The target is a PadR family transcriptional regulator from the Terrabacteria group.

Target sequence: MADIRKQIKKGLLEIAVLDLLLEDDSYGYVIIQKLKEYSDGIFDLKEGTLYPILYRLEDSKYIESYWKTMNELRSKPRKYYKITNEGRKVFSEILEDYNFITGGLNSILNRRKEGKGV

Starting minibinder sequence: SSELLARAARAFLAFDRRTRDDEDFDEGEDPEADARDRVSRLVEDLQAYLGGDDFSDEEVLEIILEVLEEGPEDEEEFFDSVFERLRERLAARQ

In silico complex, binder last:
């Protein structure tokens, strides 16, 4: 039971991370804050959960990273992530797959409802 | 060098585990191998950023391991400490 919930969140988190990076390049702290804020607390991650996701997305070439100083007068860089062209393409495909699969699931779930699901 | 990589990878995996929730995602089939790959990639990234001849793999691994053993609370603290130590070692050579 807990394994199923973890698997659902894992796939959804990768979609959410790619979407955030479609809008702006970002680094780990900001990604965590945005996931929590935009999901009304449903995706309340710690960095130990986010790091493996970012690594997998980068290993797949869907995102890439670079070092950037937040203030040119400061010397401590942050590791920023950027979605690649391949990541943009796969995001569109993942959304289509998500909609197709969830549509199929909803058809199964709704066959027992009176009044024809909404 | 192989032993140092394995130690750094285990420390990196422990860092990930300390900083995640109990209901967190599957680690995959071989989390130690994944951690070794991540640490190796980090060593390469750091060397490329700093100019590739300044530090050996072993020197960067030692710094990574030292910082991880201090128990950083998050990614930003980890990288800040790593860069501070790399800069200190570079300055001491000049």
């Amino acid at each position: 039971m807990a394994d199923i919930r973890k698997q659902i969140k894992k796939g959804l988190l990768e979609i959410a991370v790619l979407d955030l990076l479609l809008e702006d390049d970002s680094y780990g702290y900001v990604i965590i804050q945005k996931l929590k804020e935009y999901s009304d607390g449903i995706f309340d991650l710690k960095e130990g959960t986010l790091y493996p996701i970012l690594y997998r997305l980068e290993d797949s070439k869907y995102i890439e990273s670079y070092w950037k100083t937040m203030n040119e007068l400061r010397s401590k860089p942050r590791k920023y992530y950027k979605i690649t062209n391949e990541g943009r393409k796969v995001f569109s495909e993942i959304l289509e797959d998500y909609n197709f699969i969830t549509g199929g699931l909803n058809s199964i779930l709704n066959r027992r409802k009176e009044g024809k699901g909404v | 060098s192989s032993e140092l990589l394995a130690r750094a990878a285990r420390a990196f995996l422990a860092f990930d585990r300390r900083t995640r929730d109990d209901e967190d995602f599957d680690e995959g089939e071989d989390p130690e191998a994944d951690a070794r790959d991540r640490v190796s990639r980090l060593v390469e990234d750091l060397q490329a950023y700093l100019g590739g001849d300044d530090f050996s793999d072993e020197e960067v691994l030692e710094i990574i391991l030292e910082v991880l053993e201090e128990g950083p609370e998050d990614e930003e603290e980890f990288f800040d400490s790593v860069f501070e130590r790399l800069r200190e070692r570079l300055a001491a050579r000049q």

All structures described here, and all gains, losses and neutral effects, are computational estimates rather than measurements.

## Design 1: E76D

Binder E76, in helix 4, rests against target R78 and lies near the like-charged target E47. For the E76D variant, binding probably persists unchanged, and the starting design remains the parent. The shorter aspartate keeps the R78 contact and adds a salt bridge to it, with no evident benefit.

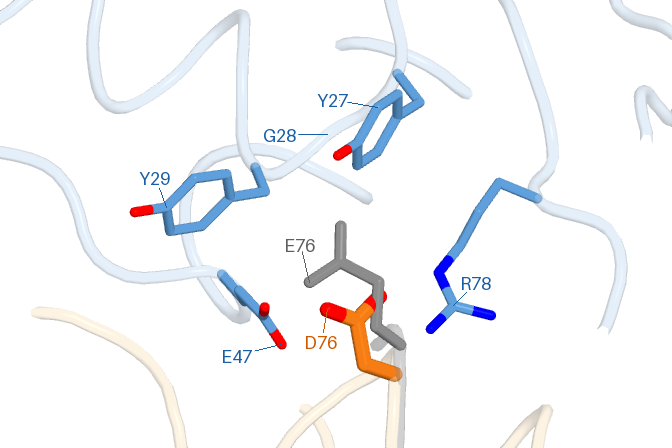
E76D beside target E47 and R78, with the old side chain in gray, the new one in orange and target residues in blue. These views use one predicted model apiece and draw its polar contacts as dashes; the text goes by what most predictions agree on, which may be fewer bonds.

## Design 2: F25Y

The binder loop residue F25 lies against target K9, K10, L13, T49 and I53. The F25Y variant is predicted to perform on par with the parent and is not retained. Tyrosine touches target T49 and P52, which suggests that the original seating of the ring is not essential.

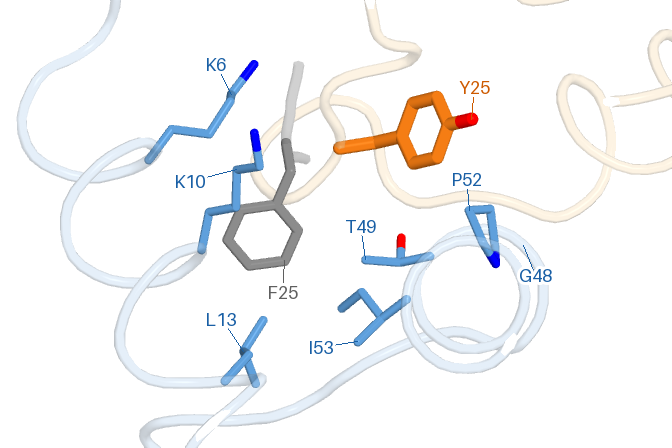
F25Y among target K10, L13, T49, P52 and I53.

## Design 3: D80H/F83Y

In binder helix 4, D80 contacts target K76 and pairs with target R78, while F83 lies against target W67 and P77. D80H/F83Y is predicted to be detrimental to binding and is discarded. The variant cannot be placed reliably on the target. Removing the acid or adding a hydroxyl to a nonpolar contact could be responsible, but the two effects are not separated.

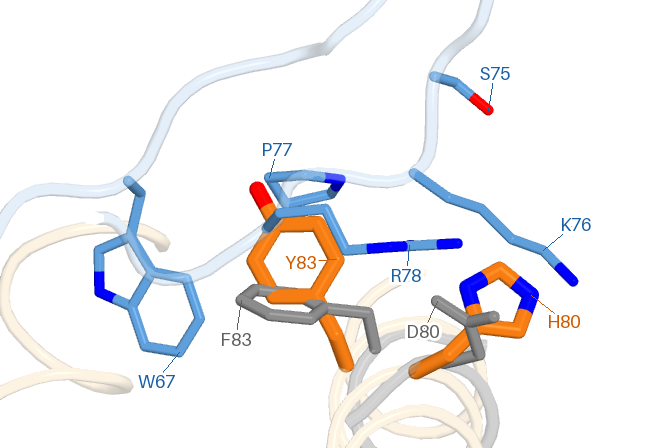
D80H/F83Y superimposed on the parent's pose, with target W67, K76, P77 and R78.

## Design 4: D24E

Binder loop residue D24 hydrogen-bonds to target T49 and, through its backbone, to target K6. With D24E, binding is expected to stay about the same, so the parent stands. Glutamate only grazes K6, but binder D21 and R41 gain packing against target L45 and E58, respectively, perhaps offsetting the lost bonds.

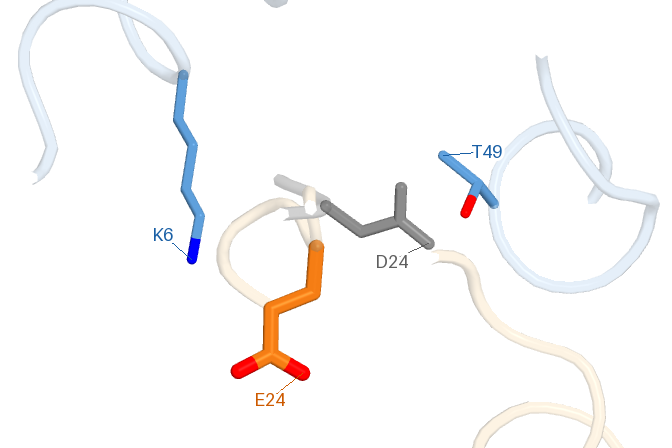
D24E with target K6 and T49.

## Design 5: E76V

E76V removes the binder acid that sits by target R78 and E47. In the model, the variant performs on par with the parent and is not kept. Valine makes only glancing contact with target Y29, E47 and R78, and binder D16 settles against target G48. Relief of repulsion may balance the reduced packing.

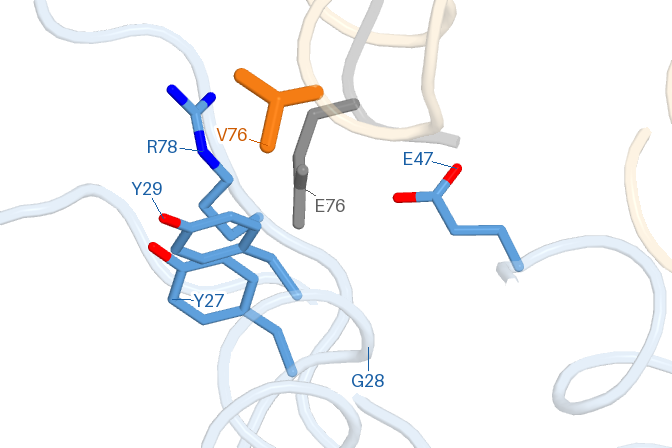
E76V with target Y29, E47 and R78.

## Design 6: E76T

E76T replaces the same glutamate, beside target R78 and E47, with a small polar residue. The substitution is predicted to be neutral, leaving the parent unchanged. Threonine hydrogen-bonds to E47, while the salt bridge from binder R41 to target E58 disappears. Position 76 appears to tolerate acidic, nonpolar and hydroxyl side chains alike.

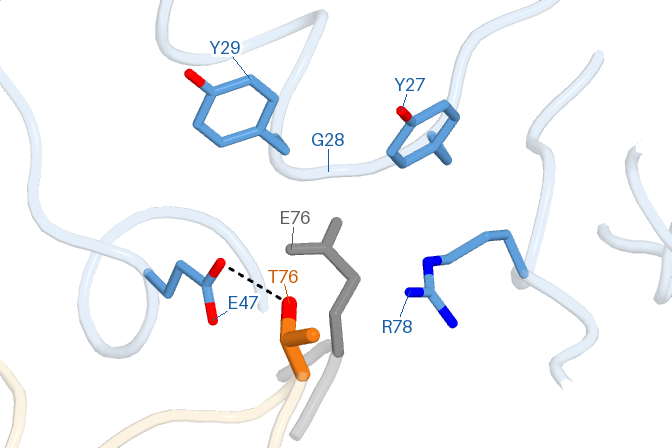
E76T with target Y27, E47 and R78.

## Design 7: Y49R/F79W

Binder Y49 (helix 2) and F79 (helix 4) both lie against target W67, and also touch target P77 and K79, respectively. For the Y49R/F79W variant, predicted binding deteriorates, and the pair is dropped. No dependable bound arrangement emerges. The cluster around W67 may tolerate either the added charge or the larger ring poorly.

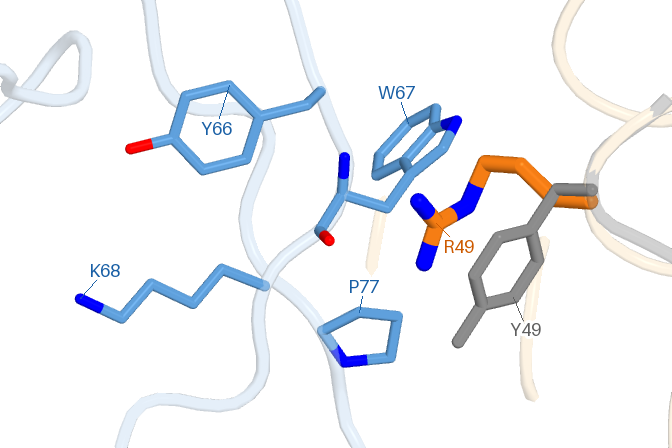
Y49R superimposed on the parent's pose, with target W67 and P77.

## Design 8: E75I

Binder E75, in helix 4, touches and hydrogen-bonds to target Y51, and its backbone bonds to target E47. The E75I variant is computed to perform better than the parent and takes its place. Isoleucine keeps the backbone bond and packs against both E47 and Y51. Nonpolar contact plausibly suits this site better than a carboxylate next to a target acid, even at the cost of a hydrogen bond.

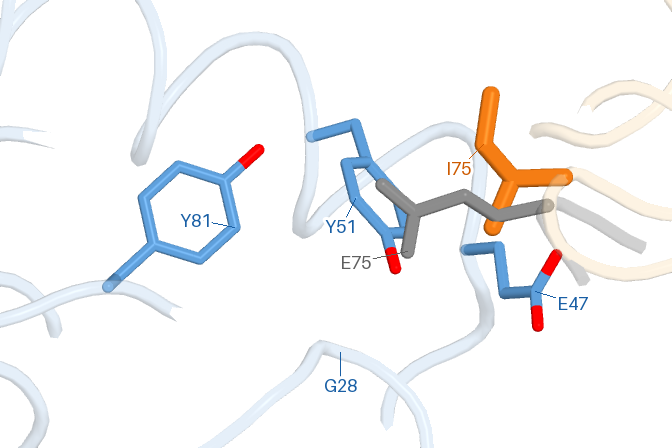
E75I with target E47, Y51 and Y81.

## Design 9: R41K/I75E

In the new parent, binder R41 (helix 2) lies against target Y55 and forms salt bridges with target E58 and D59, while binder I75 covers target E47 and Y51. R41K/I75E is predicted to be detrimental and is set aside. Lysine retains only the E58 bridge, and the restored glutamate sits close to the charge of E47. Reversing the previous gain could suffice to explain this, so the cost of lysine is uncertain.

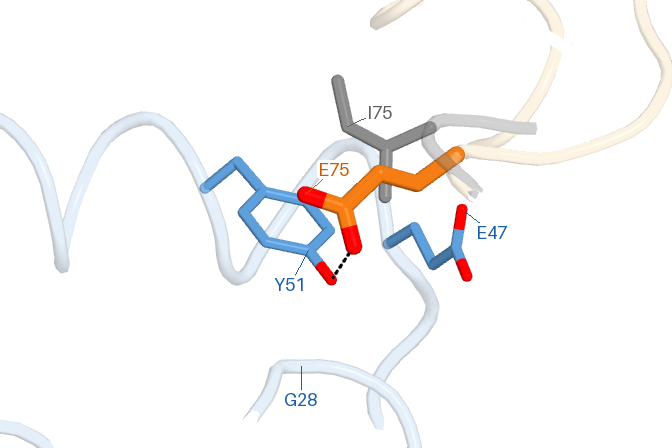
I75E with target E47 and Y51.

## Design 10: D24R

D24R reverses the charge of a binder loop residue that only brushes target K6 in this parent. Modelled binding weakens, so aspartate stays. Arginine finds no lasting partner, and binder L42 and E76 lose contact with target W67 and Y27, respectively. Since glutamate is tolerated here, positive charge near K6 is a plausible cause.

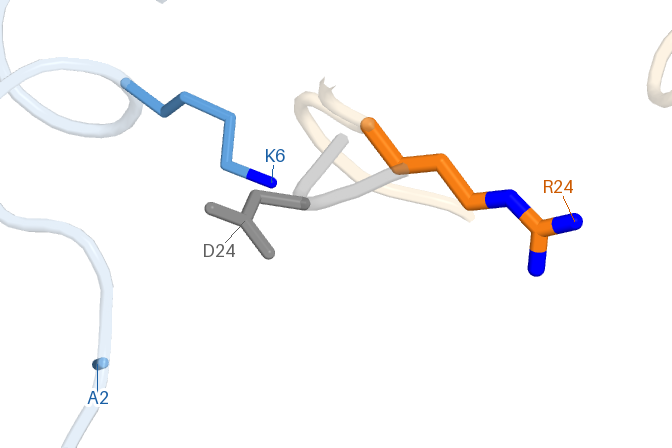
D24R with target A2 and K6.

## Design 11: T19L/D37R

Binder T19 (helix 1) shares a backbone hydrogen bond with target G48, and binder D37 (helix 2) touches target Y55. The T19L/D37R variant is expected to perform on par with the parent and is not adopted. Leucine only skims G48, whereas binder R37 and R38 gain salt bridges to target D59. Binder D45 loses its bridge to target K79, and the gains and losses may cancel.

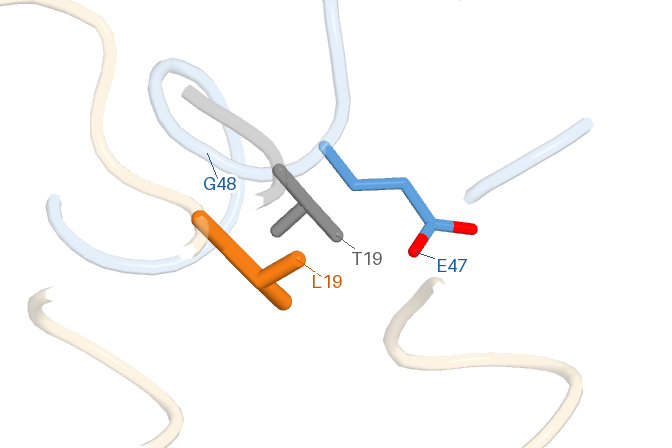
T19L with target E47 and G48.

## Design 12: D37E/R41M/D74N

Binder D37 and R41 both contact target Y55, R41 also pairs with target E58 and D59, and binder loop residue D74 lies near target E47. Together, D37E/R41M/D74N is predicted to harm binding, and the parent is kept. E37 hydrogen-bonds to Y55, N74 grazes E47, and M41 preserves packing but cannot form salt bridges. Losing the positive charge opposite the target's acids is a likely cause, although R41M is not tested alone.

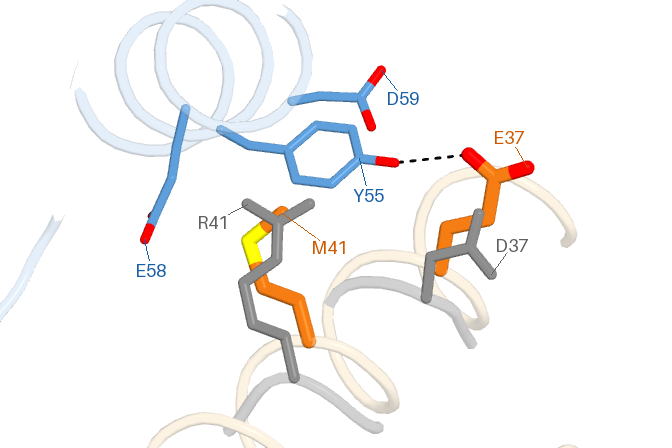
R41M and D37E with target Y55, E58 and D59.

## Design 13: D16M/D21N/E76D

Binder D16 (helix 1) lightly touches target G48 and P52, and binder D21 (loop) is similarly loose against target D44, K46 and T49. Binder E76 now contacts target Y27 and pairs with target R78. For the D16M/D21N/E76D variant, predicted binding improves, and it becomes the parent.

N21 hydrogen-bonds to T49 and to the backbone of D44 and K46, while packing against target L45 and K46. M16 remains peripheral, and D76 keeps the R78 bridge. Unlike aspartate, asparagine can donate side-chain hydrogen bonds to backbone carbonyls, which offers a plausible explanation, though no design isolates its contribution.

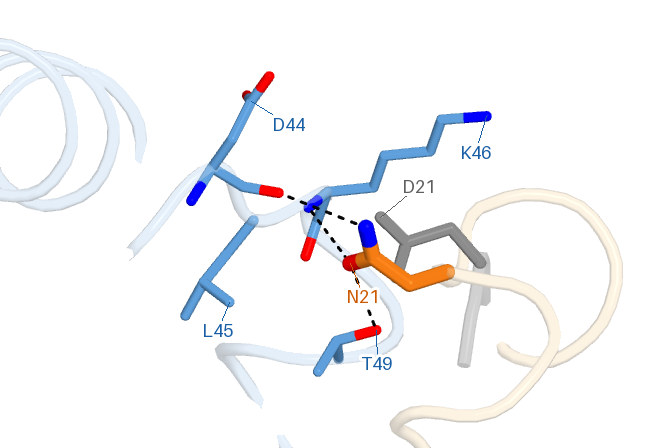
D21N with target D44, L45, K46 and T49.

## Design 14: D74S/E77D

Binder D74 still lies near the like-charged target E47, whereas binder E77 (helix 4) has no stable target contact. The D74S/E77D variant is predicted to outperform the parent, and both substitutions are carried forward. Serine just reaches E47, and D77 remains unengaged. Reduced repulsion may explain the gain, but an indirect effect of E77D cannot be excluded.

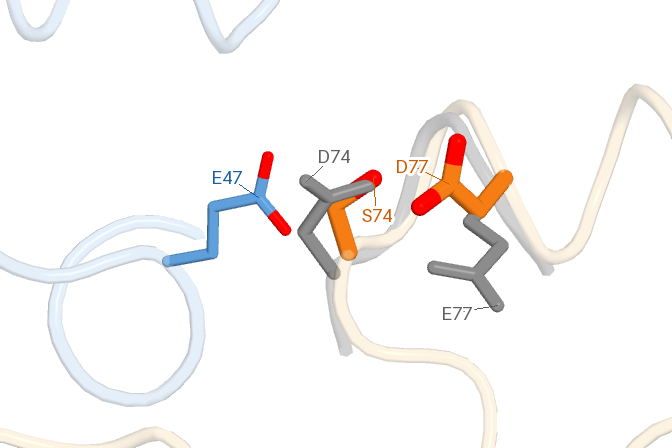
D74S/E77D with target E47.

## Design 15: T19Y/I63V

Binder T19 bonds backbone to backbone with target G48, while binder I63 (helix 3) makes no persistent target contact. T19Y/I63V is predicted to be strongly detrimental and is rejected. The G48 bond survives and V63 stays out of contact, although binder R38 loses its bridge to target E58. These contacts do not explain so large a decline. A bulky ring at position 19 or looser packing within the binder might contribute.

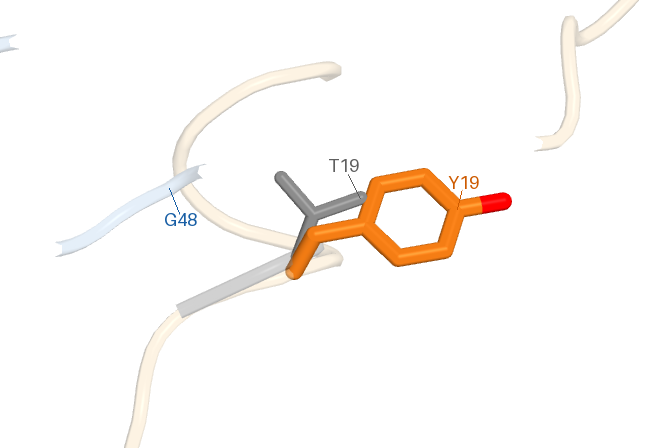
T19Y with target G48.

## Design 16: T19Y/Y49I/I63V

This design combines the preceding pair with a substitution at binder Y49, which rests on target W67 and P77. For T19Y/Y49I/I63V, computed binding deteriorates sharply relative to the parent, which is retained. Isoleucine reaches W67 but not P77, and binder L46 loses its W67 contact. Because T19Y/I63V already fares far worse without it, the effect of Y49I is unresolved.

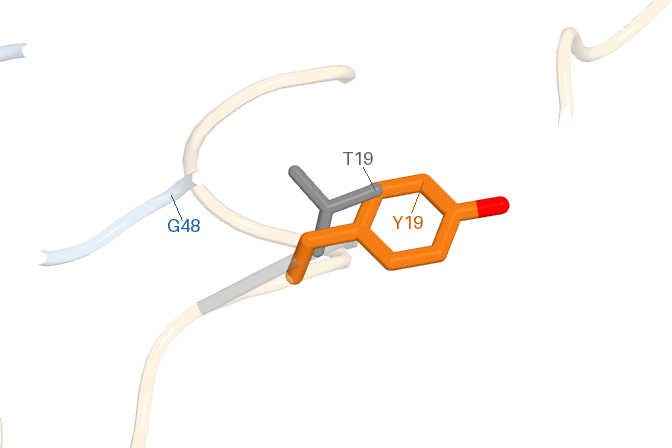
T19Y in the triple variant, with target G48.

## Design 17: F25D

In the current parent, binder F25 lies against target K6, L13 and T49. The F25D variant is predicted to perform on par with the parent and is not taken up. Aspartate forms a salt bridge with K6, while binder R20 and D24 pick up contacts with T49. These may compensate for the ring, consistent with the tolerance of tyrosine here.

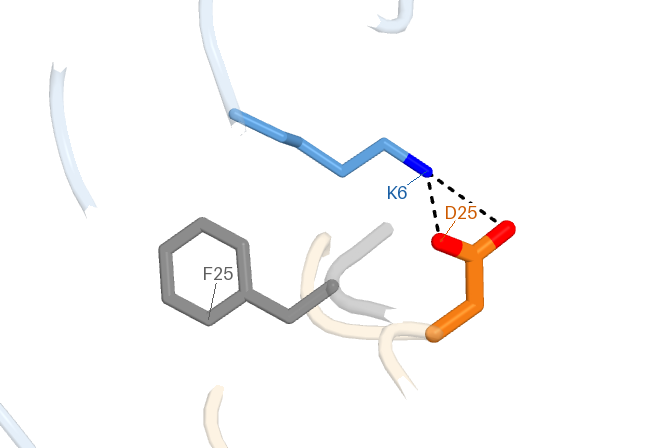
F25D with target K6, the parent binder superimposed on the new pose.

## The final design and what the target favors

The best design overall is design 14, which carries D16M/D21N/D74S/E75I/E76D/E77D. It is predicted to bind far better than the starting design, and its interface is modelled with confidence.

Final sequence: SSELLARAARAFLAFMRRTRNDEDFDEGEDPEADARDRVSRLVEDLQAYLGGDDFSDEEVLEIILEVLEEGPESIDDFFDSVFERLRERLAARQ

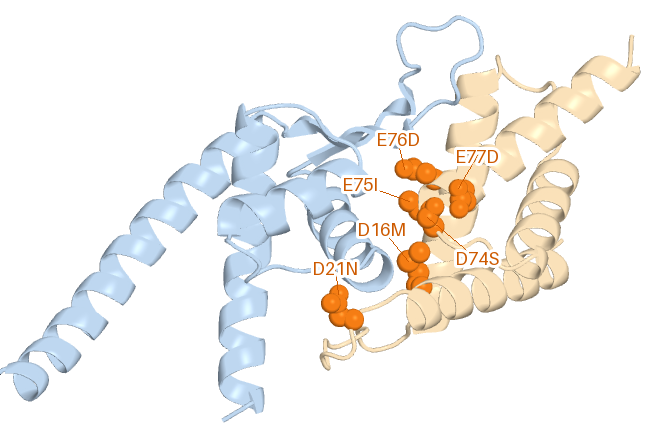
The final complex, with the target in pale blue, the binder in pale orange and side chains that differ from the start as orange spheres.

The predictions favor a nonpolar cluster around target W67 and P77, supplied by binder L42, L46, Y49, F79 and F83. Complementary charges flank it: binder R38 and R41 face the acidic patch of target E58 and D59, binder D45 pairs with target K79, and binder D76 and D80 pair with target R78.

Along target residues 44 to 51, the favored designs shed several acids. They place a hydrogen-bond donor at binder position 21, a small neutral residue at 74 and a branched hydrophobic residue at 75, although only the last is supported by a single substitution. Binder positions 25 and 76 accept varied chemistry.

The predictions argue against arginine at binder position 24. With less certainty about the individual causes, they also disfavor altering the aromatic residues around target W67, replacing binder R41, and combining T19Y with I63V.